User: The target is a carboxypeptidase-like protein from Flavobacteriaceae.

Target sequence: MKHIFLIFAFLSSAIMFAQDGATIKGNVLDLEANNTPLEMARVSIKETGDKTISDQEGNFTLKGLNPGTYTVSLSFVGYETKTIEVNVAANHTTQIKESLGANTLSLDALMLTLASSDKNETATITTASN

Starting nanobody, numbered sequentially along the chain: EVQLVESGGGLVQPGGSLRLSCAASGFTSSSYIVAWFRQAPGKEREGVSGIASEYDTTYYADSVKGRFTISSDNAKNTVYLQMNSLRPEDTAVYYCARVNPLPYKIFDLKDYDYWGKGTLVTVSS

Co-folded model of the target and the binder:
Amino acid sequence: MKHIFLIFAFLSSAIMFAQDGATIKGNVLDLEANNTPLEMARVSIKETGDKTISDQEGNFTLKGLNPGTYTVSLSFVGYETKTIEVNVAANHTTQIKESLGANTLSLDALMLTLASSDKNETATITTASN
Amino acid sequence: EVQLVESGGGLVQPGGSLRLSCAASGFTSSSYIVAWFRQAPGKEREGVSGIASEYDTTYYADSVKGRFTISSDNAKNTVYLQMNSLRPEDTAVYYCARVNPLPYKIFDLKDYDYWGKGTLVTVSS
């Protein structure tokens, strides 16, 4: 009787897990402050759910991405959200630079309220869209 | 009950080093912003350094960049401020503060919900 032992050679886990990652680096600027850096801006990738925030220089980094195309969302409270498509390649850092501007309608409504009256009832009715 | 407790303050000579600790207890969120503020006699409280624990994003006032380093140990619920090359103008009471959700700006005092009692740092010959 012959017993054939199938020996499955386990490939080295270190080689199989040593995958090249793609990186997105970005810089977020504040249009309302003469394109100075915008800190605390939220950054997310739709496809992966990855999230980060910008630092004091407006910089952010998203690492460990598979090569491909991603939808990157940049947002900040009271500003219009910007969505961009970013293509990334293995072992490559893709750099982006984007400016965010305040929601003009919200700023105009606040400015008009302050200029015309300091009436809380009027401000609440006129400016509250929520 | 929620608490923030600062420690590591003391008297040090110019050029010396201190490490401050901010130990948190009673918080349920693992995602947080912690910032160090300081107040010297006769001055307004000002931002020193901050950290967003979930993202490892760090923040520094210009006056302390390159001298101070903020870090976190999430297993110990503790944030550290390593202060090197200390100067007499660093003399102040140092407070840690915590917020969830994210502040509008890292050093905007109004955005912080929880404050420690402070620890005194004196830099003097």
């Amino acid at each position: 009787m012959k017993h054939i032992f199938l020996i499955f050679a386990f490939l080295s886990s270190a080689i199989m897990f040593a995958q090249d990652g793609a990186t997105i680096k970005g810089n977020v600027l504040d249009l309302e402050a003469n394109n100075t850096p915008l800190e605390m801006a939220r950054v997310s990738i739709k496809e992966t759910g990855d999230k980060t925030i910008s630092d004091q220089e407006g910089n952010f980094t998203l690492k460990g991405l598979n090569p491909g195309t991603y939808t990157v969302s940049l947002s900040f409270v009271g500003y219009e959200t910007k969505t961009i498509e970013v293509n990334v390649a293995a072992n490559h850092t893709t750099q982006i630079k984007e400016s965010l501007g305040a929601n003009t309608l919200s700023l105009d409504a606040l400015m008009l309220t302050l200029a015309s009256s300091d009436k809380n009832e009027t401000a609440t009715i006129t400016t509250a869209s929520n | 009950e929620v608490q923030l407790v600062e420690s590591g303050g003391g008297l040090v000579q110019p050029g010396g080093s201190l490490r401050l600790s901010c130990a948190a207890s009673g918080f349920t969120s693992s995602s947080y912003i912690v910032a160090w503020f300081r107040q010297a006699p006769g001055k307004e409280r000002e931002g020193v350094s901050g950290i967003a624990s979930e993202y490892d994003t760090t923040y520094y006032a210009d006056s302390v960049k390159g001298r101070f380093t903020i870090s976190s140990d999430n297993a110990k619920n503790t944030v550290y401020l390593q202060m090197n090359s200390l100067r007499p103008e660093d003399t102040a009471v140092y407070y840690c503060a915590r917020v969830n959700p994210l502040p509008y700006k890292i050093f905007d005092l109004k955005d912080y919900d929880y404050w420690g009692k402070g620890t005194l740092v004196t830099v003097s010959s």

Model: All structures and binding effects here are predicted from modelled interfaces, not measured.

User: Binder Tyr55 packs on target Lys51, Thr52 and Ile53, binder Tyr104 on target Phe76, and binder Lys105 on target Glu39. Would you keep Tyr55→Leu + Tyr104→His + Lys105→Met or drop it?

Model: Drop it; predicted binding falls far below the starting design, our reference. No reliable pose emerges, so the cause is unclear.

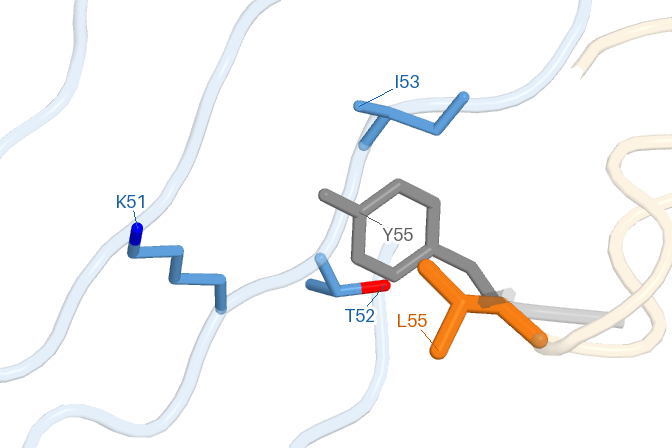
Tyr55→Leu overlaid near Lys51, Thr52 and Ile53, with the old side chain gray, the new orange and the target blue. Here and below, any dashes link polar atoms that lie close in one sampled model; the discussion ignores those that don't recur across predictions.

User: Binder Tyr59 packs on target Met40, Asp55 and Gln56 and hydrogen-bonds to Ser54's backbone. Does binding get worse or better with Tyr55→Glu + Tyr59→Lys?

Model: Much worse, the prediction says, with no dependable pose. Flexible, charged side chains may replace two packing rings poorly.

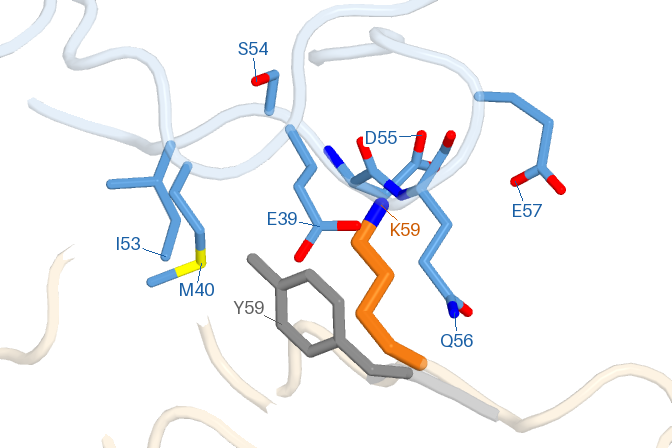
Tyr59→Lys overlaid near target Met40, Ser54, Asp55 and Gln56.

User: Binder Pro103 rests on target Met40, and binder Ile106's backbone hydrogen-bonds to target Glu39. Does binding survive Pro103→Arg + Tyr104→Leu + Ile106→Leu intact?

Model: No, it is predicted to weaken sharply, and the pose is uncertain. Losing proline might loosen CDR3.

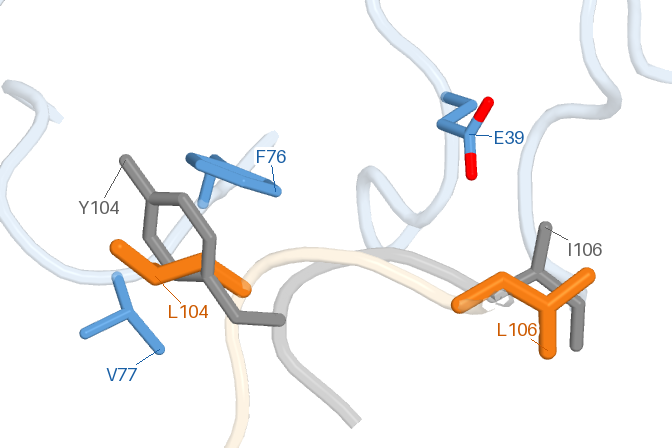
Tyr104→Leu + Ile106→Leu overlaid near target Glu39, Phe76 and Val77.

User: Would you keep Tyr55→Met + Tyr104→Leu, replacing the rings against target Lys51–Ile53 and Phe76?

Model: Drop it; computed binding suffers badly, without a convincing pose. Both replacements are hydrophobic, so shape may matter at one position or both.

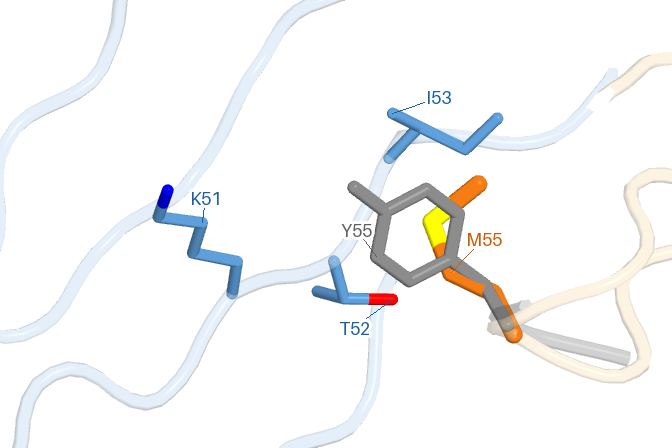
Tyr55→Met overlaid near target Lys51, Thr52 and Ile53.

User: Is Tyr55→Ile + Tyr104→His + Ile106→Asp worse or better? It changes both rings and the residue bonded to target Glu39.

Model: Much worse, most likely, and no pose is trustworthy. The new aspartate could repel Glu39, though it isn't tested alone.

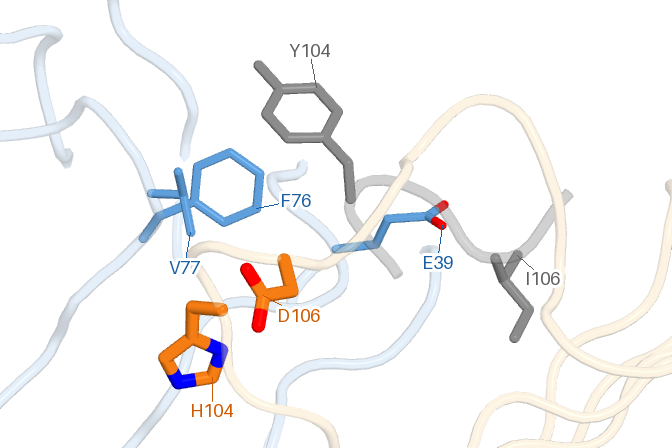
Tyr104→His + Ile106→Asp overlaid near target Glu39, Phe76 and Val77.

User: Does binding survive Tyr55→Glu + Tyr104→Phe, at those same two rings?

Model: No, predicted binding drops steeply, with no settled pose. Phenylalanine removes only a hydroxyl, making glutamate the likelier culprit, despite target Lys51 nearby.

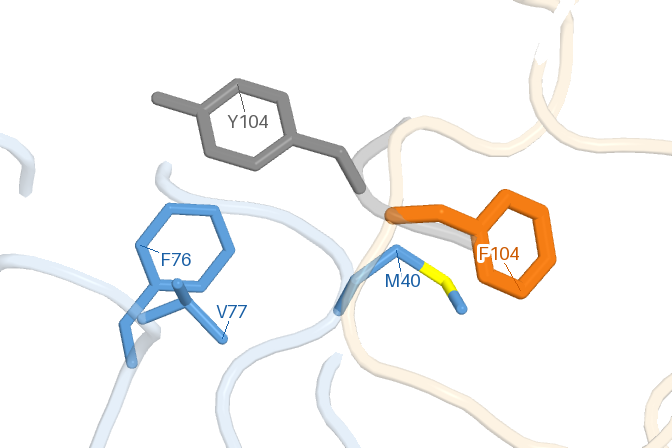
Tyr104→Phe overlaid near target Met40, Phe76 and Val77.

User: Binder Thr58 grazes target Asp55, and binder Phe107 grazes target Gln56. Keep or drop Thr58→Tyr + Lys105→Arg + Phe107→Leu?

Model: Drop it; modelled binding is far weaker. Binder Arg105 still packs on target Glu39, which binder Tyr59 now reaches too, while binder Tyr58 and Leu107 brush target Gln56. These contacts don't explain the loss.

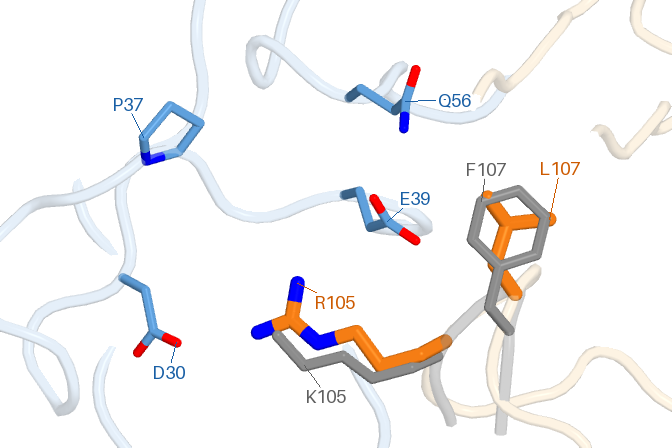
Lys105→Arg + Phe107→Leu near target Glu39 and Gln56, with the old binder overlaid on the new pose.

User: Is Tyr55→Lys + Phe107→Leu, facing target Lys51–Ile53 and Gln56, worse or better?

Model: Far worse, by prediction, with no credible pose. The lost ring may matter, and lysine could also repel target Lys51.

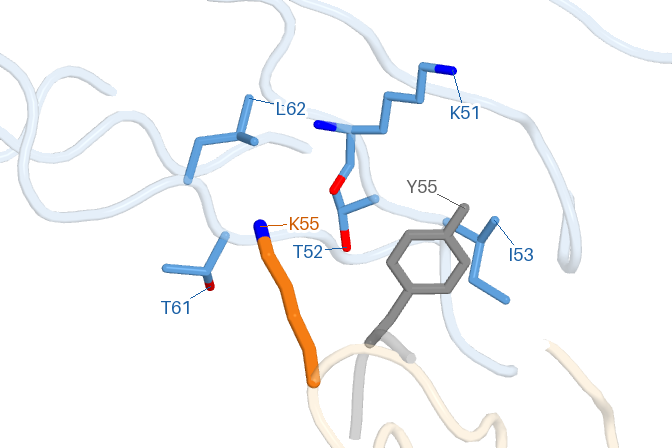
Tyr55→Lys overlaid near target Lys51, Thr52 and Ile53.

User: Binder Leu102 packs on target Met40, Arg42 and Ile53, and binder Tyr104 on target Phe76. Does binding survive Leu102→Ile + Tyr104→Pro?

Model: Yes, and it is predicted to improve, making this the reference. Binder Ile102 keeps all three partners, and Pro104 packs on target Phe76 and Val77. Branched isoleucine and rigid proline may steady CDR3 against these largely hydrophobic residues, though neither earns the credit alone.

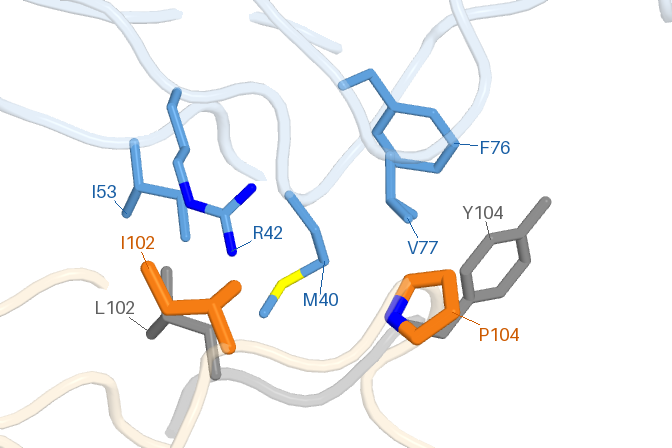
Leu102→Ile + Tyr104→Pro beside target Met40, Arg42, Ile53, Phe76 and Val77.

User: Binder Thr57 packs on target Ile53 and Asp55, while binder Asn100 and Pro101 make no lasting contact. Would you keep Thr57→Val + Asn100→Asp + Pro101→Gly?

Model: Keep it as the new reference; computed binding improves. Val57 has the same partners, and a methyl in place of a hydroxyl may suit target Ile53. Binder Asp100 and Gly101 still make no steady contact but could help by reshaping the loop.

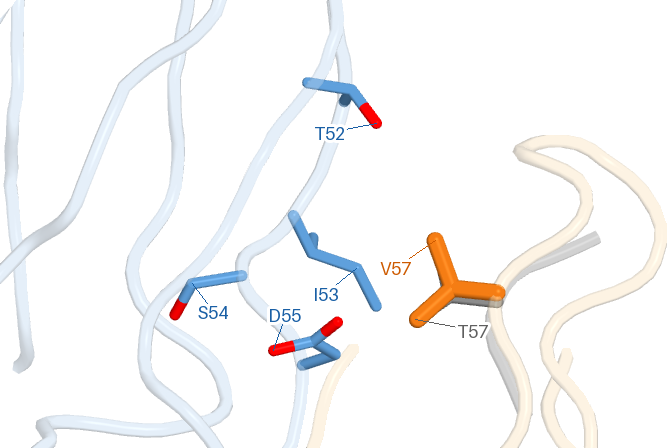
Thr57→Val beside target Ile53 and Asp55.

User: In this reference, binder Tyr59 keeps its contacts, Pro104 packs on target Val77, and binder Lys105 skims target Glu39 and Met40. Is Tyr59→Lys + Pro104→Ala + Lys105→Arg worse or better?

Model: Much worse, most likely, with no reliable pose. Lysine may be unable to reproduce Tyr59's packing and hydrogen bond, even with acidic target residues nearby.

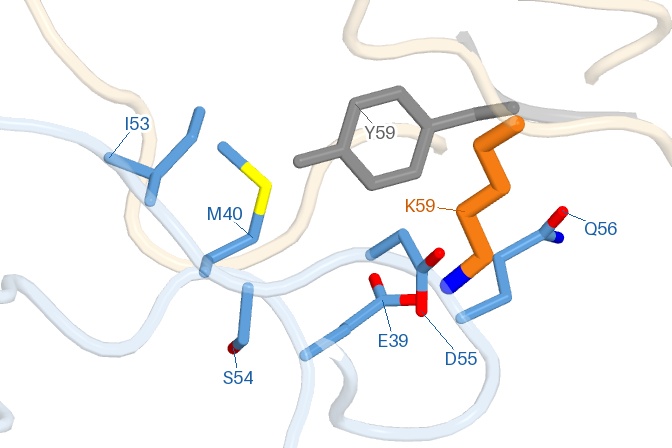
Tyr59→Lys overlaid near target Glu39, Met40 and Ser54–Gln56.

User: Binder Ile33 lightly touches target Met40 and Ile53, and binder Pro103 packs on Met40. Does binding survive Ile33→Leu + Pro103→Phe?

Model: No, it weakens greatly in the prediction. Leu33 packs on Met40, but Phe103 only grazes it. Binder Ile102 loses Met40, and binder Ile106 loses its hydrogen bond to target Glu39, suggesting that CDR3 is displaced.

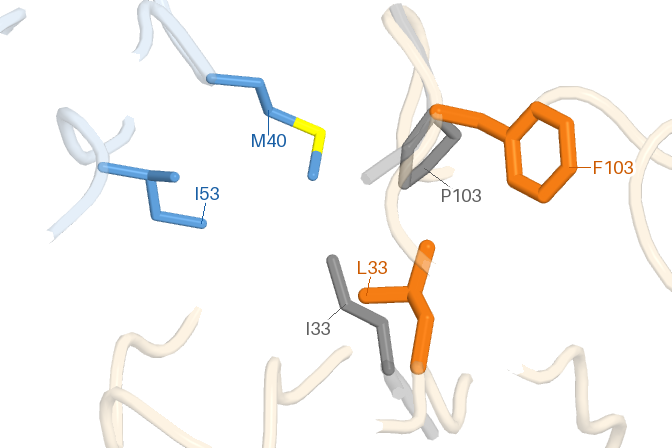
Ile33→Leu + Pro103→Phe beside target Met40 and Ile53.

User: Binder Thr58 brushes target Asp55 and Gln56, next to Tyr59, and binder Ile102 covers target Met40, Arg42 and Ile53. Keep or drop Thr58→Ser + Tyr59→Lys + Ile102→Val?

Model: Drop it; expected binding plunges and the pose is unresolved. The other two mutations merely trim a carbon each, so suspicion again falls on Tyr59→Lys.

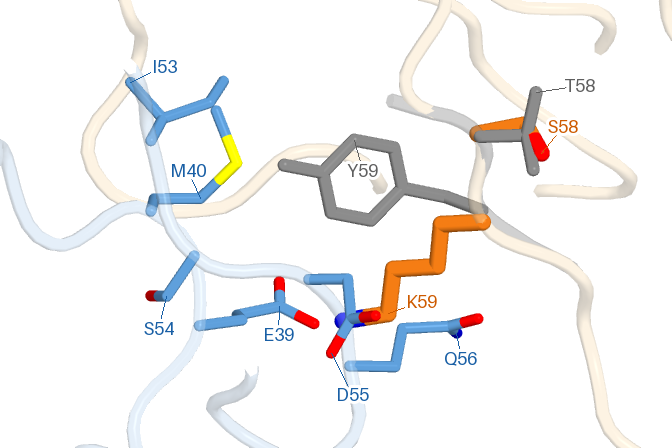
Thr58→Ser + Tyr59→Lys overlaid near target Met40 and Ser54–Gln56.

User: Binder Val34 has no steady contact, unlike Tyr55 and Ile102, which share target Ile53. Is Val34→Thr + Tyr55→Phe + Ile102→Pro worse or better?

Model: Far worse, as modelled. Phe55 retains the tyrosine's packing, and Thr34 stays off the target. Binder Pro102 keeps target Arg42 and Ile53 and gains a backbone hydrogen bond to Arg42, but leaves Met40, which binder Ile33 now packs on. That change may be costly, as may a polar residue at normally buried binder position 34.

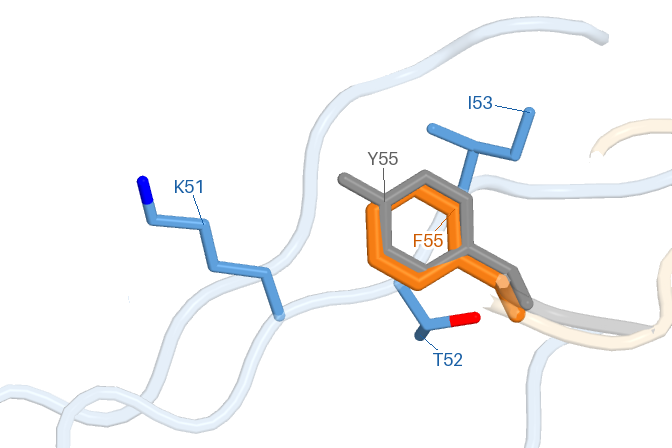
Tyr55→Phe beside target Lys51, Thr52 and Ile53.

User: Binder Pro104 sits on target Val77, while binder Lys110 and Asp111 lack steady contacts. Does binding survive Pro104→Leu + Lys110→Glu + Asp111→Glu?

Model: Yes, predicted binding is about the same, and the reference stays. Leu104 packs on target Phe76 and Val77, and neither glutamate engages the target. Leucine seems acceptable here, so its earlier losses may stem from the accompanying mutations.

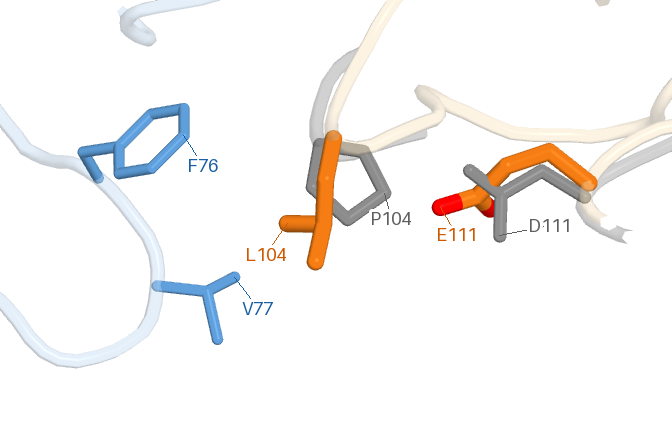
Pro104→Leu + Asp111→Glu, with target Phe76 and Val77.

User: Which design is best overall?

Model: The one carrying Thr57→Val + Asn100→Asp + Pro101→Gly + Leu102→Ile + Tyr104→Pro. It has a confidently modelled interface and is predicted to bind far better than the start.

Final sequence: EVQLVESGGGLVQPGGSLRLSCAASGFTSSSYIVAWFRQAPGKEREGVSGIASEYDVTYYADSVKGRFTISSDNAKNTVYLQMNSLRPEDTAVYYCARVDGIPPKIFDLKDYDYWGKGTLVTVSS

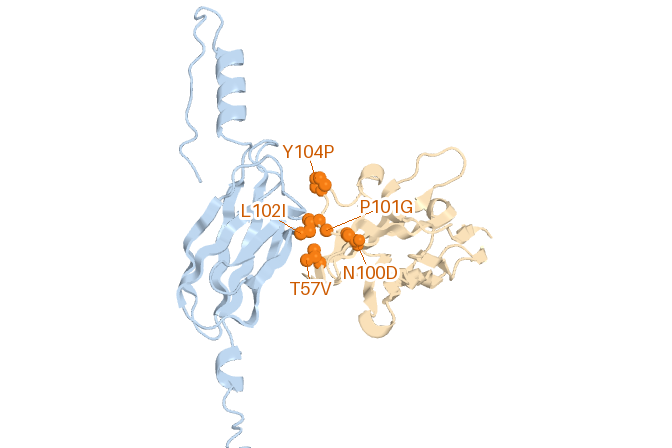
The final complex, with the target pale blue, the binder pale orange and mutated side chains as orange spheres.

User: What does this target want from a binder?

Model: In CDR2, the predictions favor Tyr55 over target Lys51–Ile53, a small hydrophobe like Val57 against target Ile53 and Asp55, and Tyr59 packing on target Met40, Asp55 and Gln56 while bonding to Ser54's backbone. From the framework, binder Tyr60's backbone bonds to target Gln56, and binder Lys65 forms a salt bridge with target Glu57; neither is varied.

In CDR3, they favor branched, hydrophobic Ile102 across target Met40, Arg42 and Ile53, compact Pro103 on Met40, proline or leucine at 104 near target Val77, and Ile106's backbone bond to target Glu39.

They argue against replacing either CDR2 tyrosine, especially with a charged residue, adding bulk at 103, or pulling residue 102 off target Met40. Since mutations always come in groups, each preference remains an inference.